How a nanobody holds the catalytic subunit of molybdopterin synthase, one replacement at a time

The target is the catalytic subunit of molybdopterin synthase from bacteria, an enzyme that helps build the molybdenum cofactor; the chain used here may be one domain of it. The binder is a nanobody, a single antibody domain that reaches its target mainly through three loops, CDR1, CDR2 and CDR3. Both chains are numbered sequentially from their first residue, so the nanobody numbers don't follow an antibody scheme.

Target sequence: MTDLNALVAKIKKETDPDKVGMIVCHNGVVRGTTRAGEKAEFLEIDADWNAWREIIAEMRQAPGISAVEAHLFTGRRQVGDDVMLVAVAGDIRENVFPVFETTVNRLKKEAVRKKEGLSPVR

Starting nanobody: QVQLAESGGGLVQPGGSLRLSCSASGGTVPALRNGWYRQAPGKQRELVASILVLDRVYTNYADSVKGRFTISRDNVEKRVYLEMNNLKPEDTAVYYCNANIRKVDYWGQGTQVTVSS

The two are predicted to dock like this:
Amino acid sequence: MTDLNALVAKIKKETDPDKVGMIVCHNGVVRGTTRAGEKAEFLEIDADWNAWREIIAEMRQAPGISAVEAHLFTGRRQVGDDVMLVAVAGDIRENVFPVFETTVNRLKKEAVRKKEGLSPVR
Amino acid sequence: QVQLAESGGGLVQPGGSLRLSCSASGGTVPALRNGWYRQAPGKQRELVASILVLDRVYTNYADSVKGRFTISRDNVEKRVYLEMNNLKPEDTAVYYCNANIRKVDYWGQGTQVTVSS
């Protein structure tokens, strides 16, 4: 089962503890309303996997970063389900927070494609 | 091979201003972070200012220079600048520009800044 605990455990196992002072995490979930306020029942999630891989590879090269791990749950996701997990590990806040923010924003904007499934009218 | 060169150092009176410039030779190489460091005699090299360019621009400054120094980057001219205002004798040091490219730090040779009456 992929969850944030699994990503954090992987990071701790695979990185140099002398270089990691923090791990910052994002746990995106399906919200029951759209940005326009409409009632939503599910999301359909797909990805541009080339863009996804390129963004992660680029972010891994930033100074002070020891790991960038991300997972996307594709297909139909119901309200409350996880959509995207991101964990960024590195030395200090000044290095980690910008990379974390940029990673989440770029993945969502450039790699993740989603369509909202609205509640049908009876 | 990336080589960095600083310019704009010199002697200035307290309260004065200088603008340091850093350029690279050996072609255009992306740098996620550029910085200015300084080293006074008998002291360790310290960070003065850094600029990290991702989807946004992130800057960081040593407390001793906040409000007086400004780091900037010109992507067209491929230069990094340090505007130094209201200079103090404590700012006297050799100033080094830095570029971090794919986690490798590159350094210039340094330029002397002396603040004295």

Every structure and every outcome below comes from a prediction model, not from a laboratory test, and whether any of these designs really binds is unknown.

In the starting model, CDR2 lies against target residues 98 to 102. Binder L52 touches P98, and L54 rests on P98, V99 and T102. D55 contacts T102 and hydrogen-bonds to it, R56 forms a salt bridge with E101, and Y58 meets P98 and hydrogen-bonds to E101. The other two loops cover target residues 60 to 65. From CDR1, L32 touches A62 and P63, and R33 touches P63. From CDR3, N100 touches P63, while the side chain of K103 lies on Q61 and A62 and hydrogen-bonds to the backbone of R60 and I65.

Each trial below makes one replacement in the best design so far. Try to answer each problem before reading its solution.

Problem: Estimate whether L54V, in CDR2, improves, impairs or maintains binding.

Solution: It likely impairs binding, so L54 stays. The leucine touches the target's P98, V99 and T102; the valine keeps P98 and T102 but loses V99. Valine is also greasy but shorter, which probably explains the lost contact.

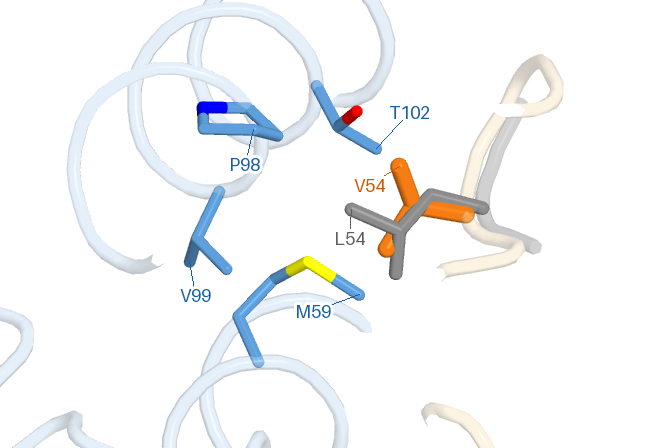
Close-up of L54V with target residues M59, P98, V99 and T102; the old side chain is gray, the new one orange and the target's residues blue. Here and below, any dashes link polar atoms that lie close in one sampled model; only those that persist from model to model count as bonds in the text.

Problem: Would you expect L54H to loosen this binder's hold on the target?

Solution: Yes, the model expects it to loosen a great deal, and the leucine is kept. L54 sits on P98, V99 and T102, whereas the histidine variant can't be placed with confidence, so its contacts can't be read. A likely reason is that histidine is more polar than leucine and suits this largely greasy spot poorly.

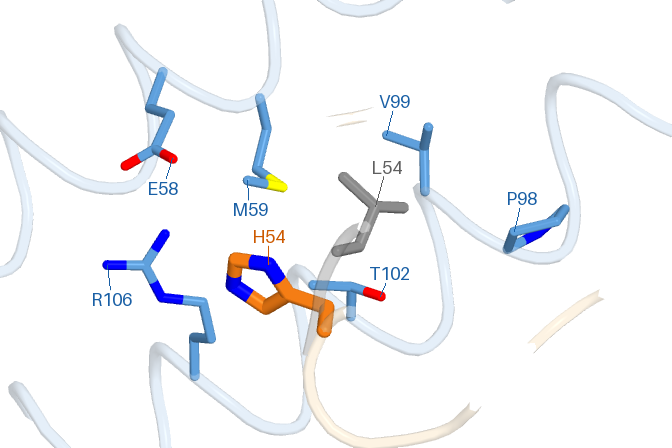
Close-up of L54H with target residues E58, M59, P98, V99, T102 and R106.

Problem: What happens to binding in the V29L variant, which changes CDR1?

Solution: It likely stays put, and with no gain to carry forward, V29 remains. Neither the valine nor the leucine makes a lasting contact with the target. The two side chains are both greasy and close in size, so a small effect away from the interface is unsurprising.

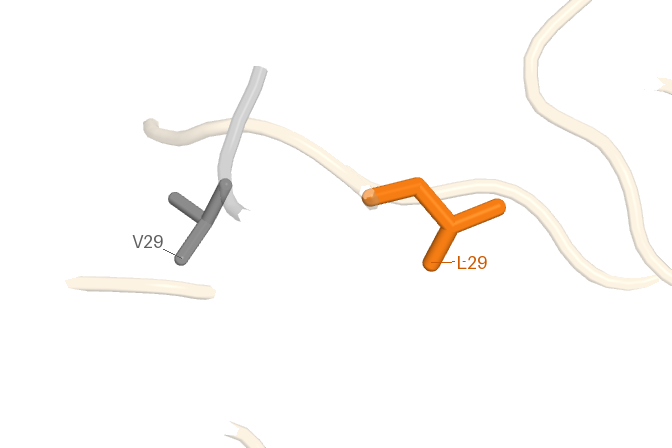
Close-up of V29L, with the old binder laid onto the new pose; no target residue is close enough to be drawn.

Problem: Would N100M, in CDR3, strengthen how the binder grips the target?

Solution: No, it is predicted to weaken the grip, and N100 is retained. The asparagine rests against the target's P63. With methionine, the model doesn't settle on a trustworthy arrangement. Methionine is longer and much less polar, and perhaps this spot has no good place for it.

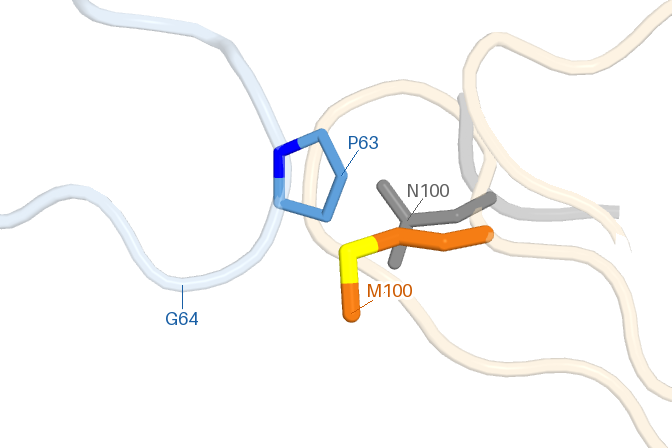
Close-up of N100M with target residues P63 and G64.

Problem: After the R102L replacement, also in CDR3, does binding to the target go down?

Solution: Yes, it is expected to go down, so the arginine stays. The old contact is slim, since R102 only grazes the target's Q61, and the leucine variant has no reliable pose to compare. Leucine lacks arginine's charge and polar end, which may matter beside the polar Q61, but the contacts alone don't settle it.

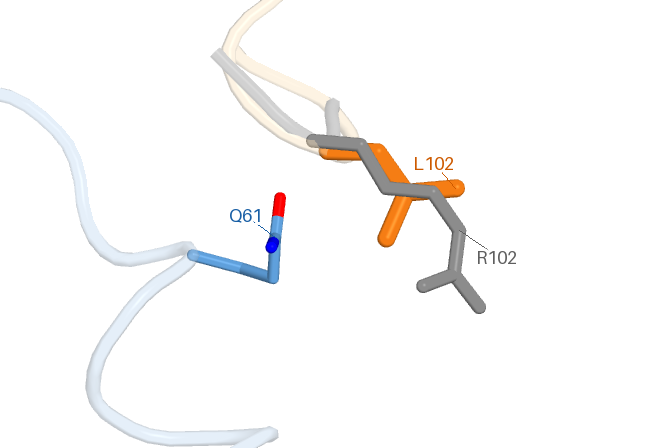
Close-up of R102L with target residue Q61.

Problem: Estimate whether L54K improves, impairs or maintains binding.

Solution: It likely impairs binding, and severely; L54 is kept again. The leucine's contacts with P98, V99 and T102 have no dependable counterpart in the lysine variant, whose position remains uncertain. Lysine carries a positive charge, which is probably costly to press against greasy P98 and V99.

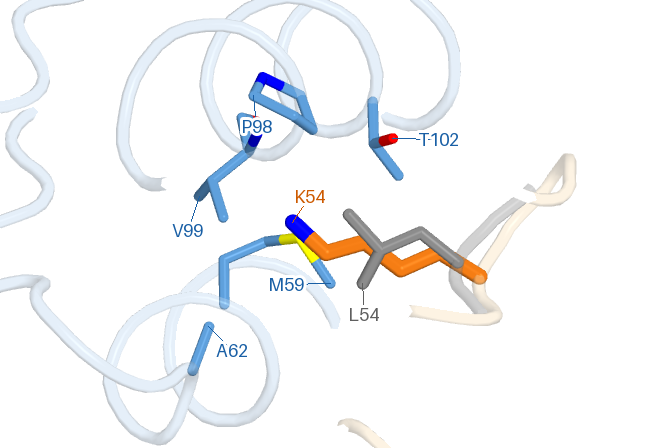
Close-up of L54K, with the variant laid onto the earlier design's pose, and target residues M59, A62, P98, V99 and T102.

Problem: Would you expect Y58F, in CDR2, to loosen this binder's hold on the target?

Solution: No, the prediction is that it tightens it, and Y58F is carried into the best design so far. Y58 touches the target's P98 and hydrogen-bonds to E101. F58 gives up that bond but still lies on P98 and now also packs against E101. The two differ only by a hydroxyl group, so the ring's packing seems to count for more here than the hydrogen bond.

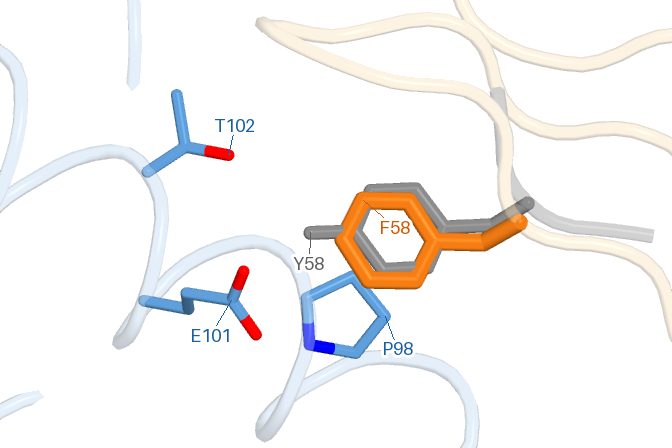
Close-up of Y58F with target residues P98, E101 and T102.

Problem: What happens to binding in the L54I variant, now that F58 is in place?

Solution: It likely goes down, by a wide margin, and L54 survives once more. The isoleucine still touches P98, V99 and T102, so the change shows up in its neighbors. D55 loses its hydrogen bond to T102 and gains a contact with R106, F58 no longer packs on E101, and L52 picks up P63. Isoleucine branches closer to the backbone than leucine, and that different shape may disturb the loop.

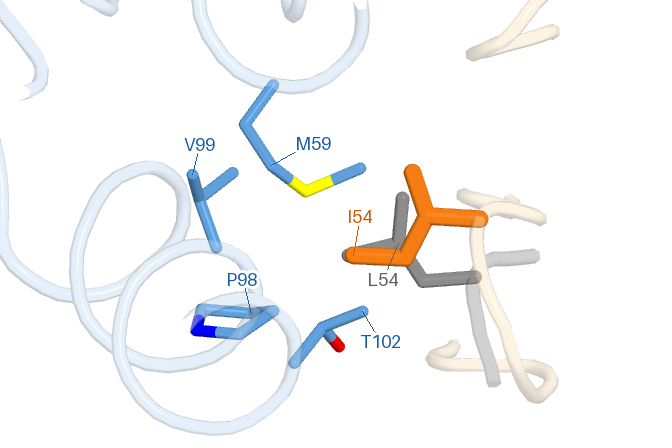
Close-up of L54I with target residues M59, P98, V99 and T102.

Problem: Would D55S, in CDR2, strengthen how the binder grips the target?

Solution: No, it is predicted to weaken the grip, so D55 is unchanged. The aspartate both hydrogen-bonds to the target's T102 and packs on it. The serine keeps the hydrogen bond but not the packing, probably because it is smaller.

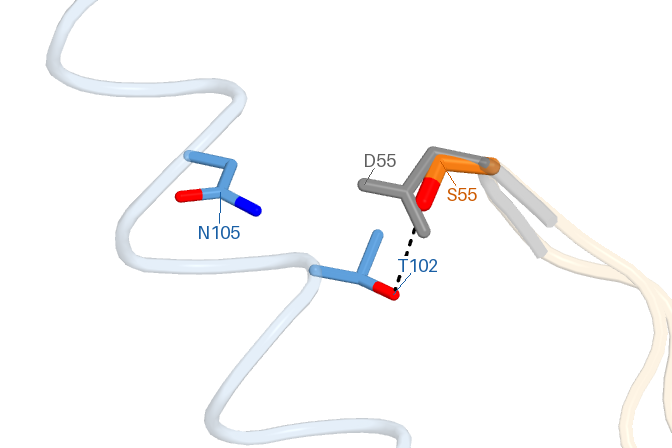
Close-up of D55S with target residues T102 and N105.

Problem: After the D55A replacement, does binding to the target go down?

Solution: Yes, and the predicted drop is large; D55 stays. The model has no firm placement for the alanine variant. Alanine's small, nonpolar side chain can't form the hydrogen bond that D55 makes to T102, which is a likely part of the loss.

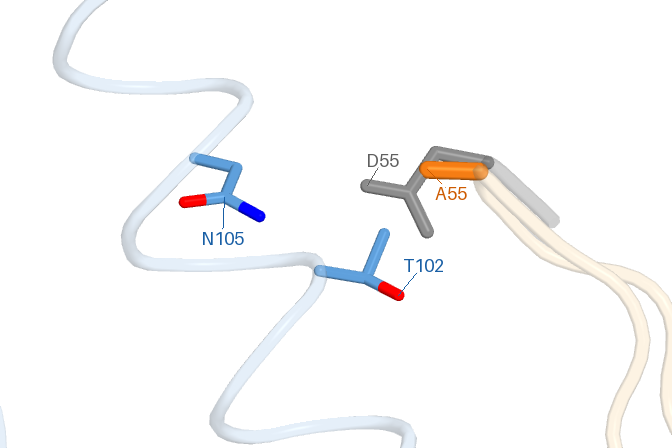
Close-up of D55A with target residues T102 and N105.

Problem: Estimate whether D55L improves, impairs or maintains binding.

Solution: It likely impairs binding, and the aspartate is kept. The leucine packs on T102 and also reaches R106, but it has no hydrogen bond to T102. Leucine's side chain can't form one, so extra greasy contact doesn't appear to make up for the missing polar link.

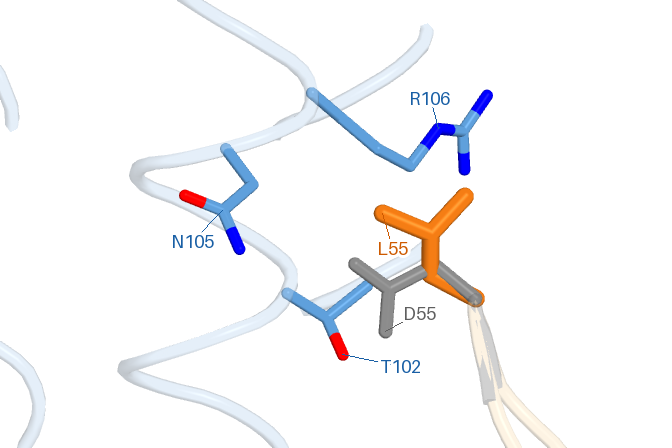
Close-up of D55L with target residues T102, N105 and R106.

Problem: Would you expect K103Y, in CDR3, to loosen this binder's hold on the target?

Solution: Yes, it is expected to loosen greatly, and K103 remains. The lysine side chain hydrogen-bonds to the backbone of the target's R60 and I65 and lies along Q61 and A62. The tyrosine variant gets no confident placement. Tyrosine swaps a slim, charged chain for a bulky ring, which probably can't take over the same role.

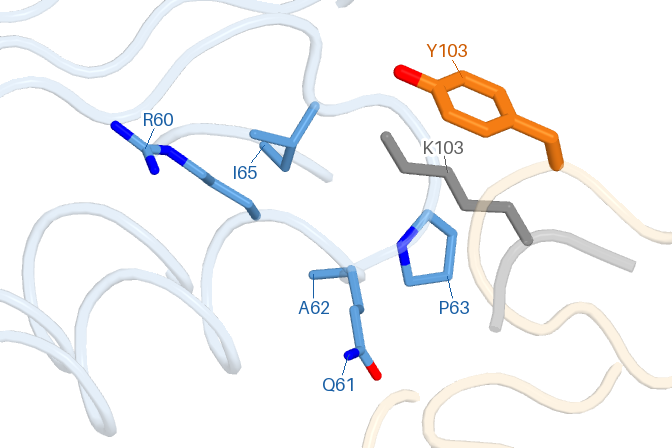
Close-up of K103Y with target residues R60, Q61, A62, P63 and I65.

Problem: What happens to binding in the R33Q variant, which changes CDR1?

Solution: It likely goes up, and R33Q joins Y58F in the best design so far. The contacts don't explain why. In the design being changed, R33 touches P63 and hydrogen-bonds to N95; Q33 keeps only P63, and the neighboring L32 lets go of P63 as well. Glutamine is shorter and uncharged, so the arginine's charge may have been a burden here, but that is only a guess.

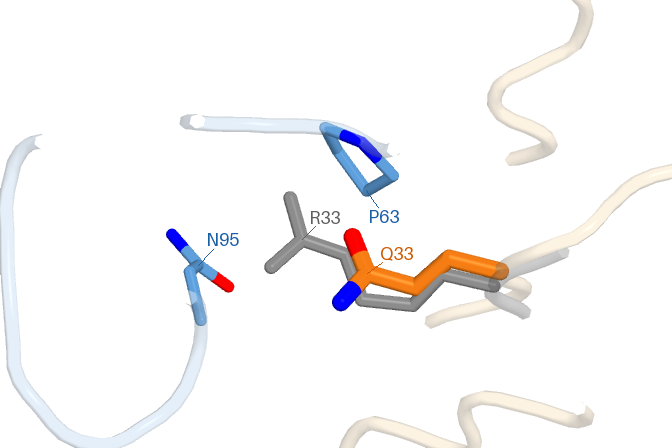
Close-up of R33Q with target residues P63 and N95.

Problem: Would D55G strengthen how the binder grips the target?

Solution: No, the model expects a weaker grip, so D55 holds its place. Its hydrogen bond and its packing on T102 both vanish, leaving glycine with only a trace of contact there. Glycine has no side chain to offer, which fits the loss.

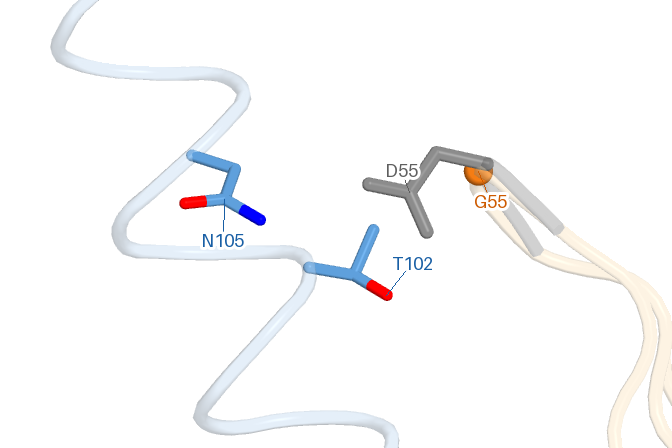
Close-up of D55G with target residues T102 and N105.

Problem: After the L52V replacement, in CDR2, does binding to the target go down?

Solution: Yes, it is predicted to go down, and L52 is kept. The leucine touches P63 and P98, while the valine makes no lasting contact with the target, probably because it is shorter. Nearby, D55 gains a hydrogen bond to N105 but comes close to E101, which carries the same negative charge.

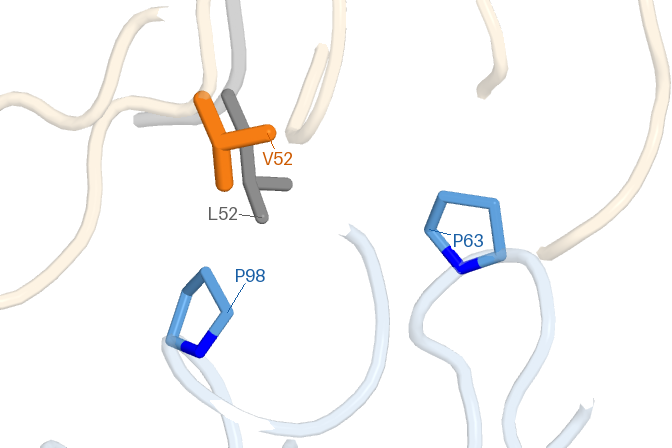
Close-up of L52V with target residues P63 and P98.

Problem: Estimate whether L32M, in CDR1, improves, impairs or maintains binding.

Solution: It likely improves binding, and L32M is carried forward with Y58F and R33Q. The listed contact is the same before and after, since both side chains rest on the target's A62, so the contacts don't account for the gain. Methionine is greasy like leucine but longer and more flexible, which may help it settle.

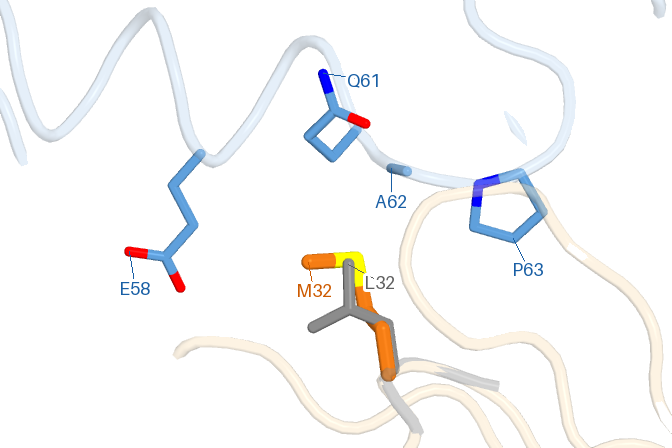
Close-up of L32M with target residues E58, Q61, A62 and P63.

Problem: Would you expect F58M to loosen this binder's hold on the target?

Solution: Yes, the predicted loosening is large, and F58 stays. The phenylalanine packs on P98 and E101; the methionine keeps only P98. Around it, L52 loses P63 and N60 loses E94, while M32 gains P63. Methionine is greasy but has no aromatic ring, and the flat ring is probably what this position needs.

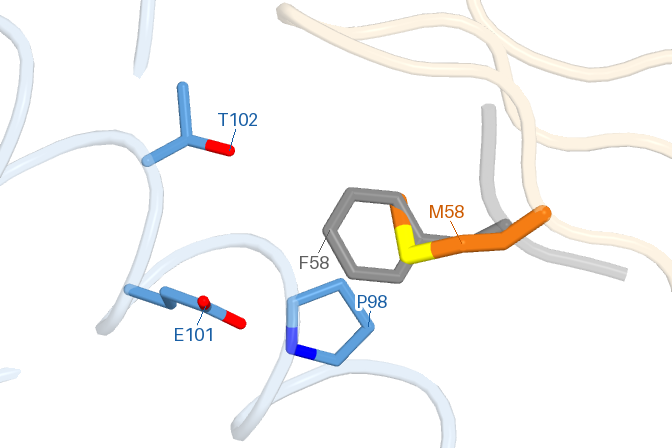
Close-up of F58M with target residues P98, E101 and T102.

Problem: What happens to binding in the R102P variant?

Solution: It likely goes down, so R102 remains. Arginine and proline both pack on the target's Q61, but with proline the neighboring K103 loses its contact with A62. Proline stiffens the backbone, and this may shift K103 slightly.

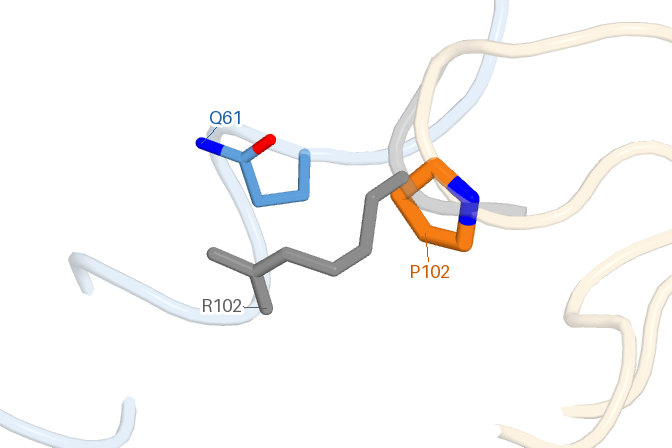
Close-up of R102P with target residue Q61.

Problem: Would D55H strengthen how the binder grips the target?

Solution: No, binding is predicted to stay roughly where it was, and D55 is kept. The histidine hydrogen-bonds to E101, T102 and N105 and packs on E101, T102 and R106, far more than the aspartate's single partner, T102. Even so, the longer list brings no clear gain. Histidine does preserve both the hydrogen bond and the packing at T102, which may be why nothing is lost.

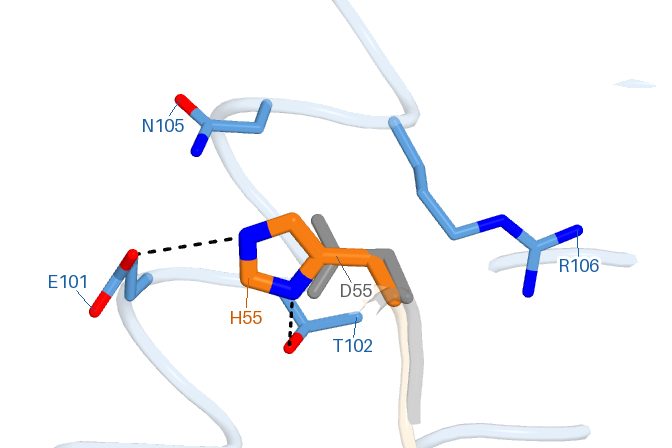
Close-up of D55H with target residues E101, T102, N105 and R106.

The overall best design is therefore the start with Y58F, R33Q and L32M, and it is predicted to bind far better than the start.

Final nanobody: QVQLAESGGGLVQPGGSLRLSCSASGGTVPAMQNGWYRQAPGKQRELVASILVLDRVFTNYADSVKGRFTISRDNVEKRVYLEMNNLKPEDTAVYYCNANIRKVDYWGQGTQVTVSS

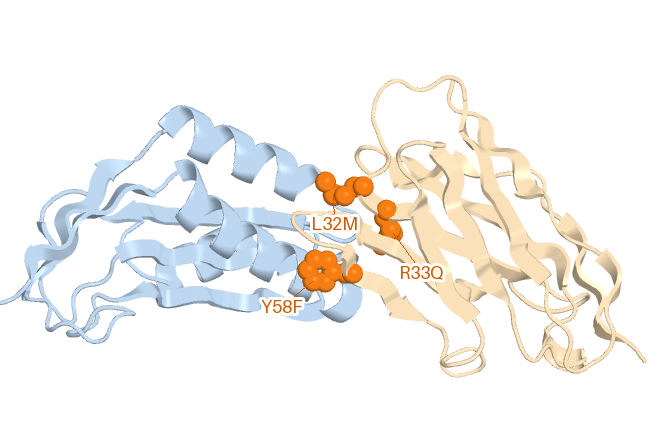
The whole final complex, with the target in pale blue, the binder in pale orange and the side chains that differ from the start as orange spheres.

What does this target want from a binder? The predictions favor a CDR2 that fits closely against target residues 98 to 102. Position 54 calls for leucine itself: valine, isoleucine, histidine and lysine all score as losses, so greasiness alone is not enough. Position 52 also favors leucine over the shorter valine. Position 58 favors a flat aromatic ring, with phenylalanine ahead of tyrosine and methionine far behind.

Position 55 needs a side chain that both hydrogen-bonds to T102 and packs on it. Aspartate and histidine do both and come out level; serine, leucine, glycine and alanine each fall short. R56, with its salt bridge to E101, was never varied, so its worth is untested.

Around target residues 60 to 65, the predictions favor keeping K103, whose side chain reaches the backbone of R60 and I65, along with R102 and N100. In CDR1, methionine at 32 and glutamine at 33 are preferred over the original leucine and arginine, though the contacts don't say why. Position 29 seems to matter little.

The things to avoid are a charge at position 54, a shortened side chain at 52 or 55, and a bulky ring in place of K103. Counting contacts is also a poor guide: R33Q loses some and is predicted to improve, while D55H gains several and is not.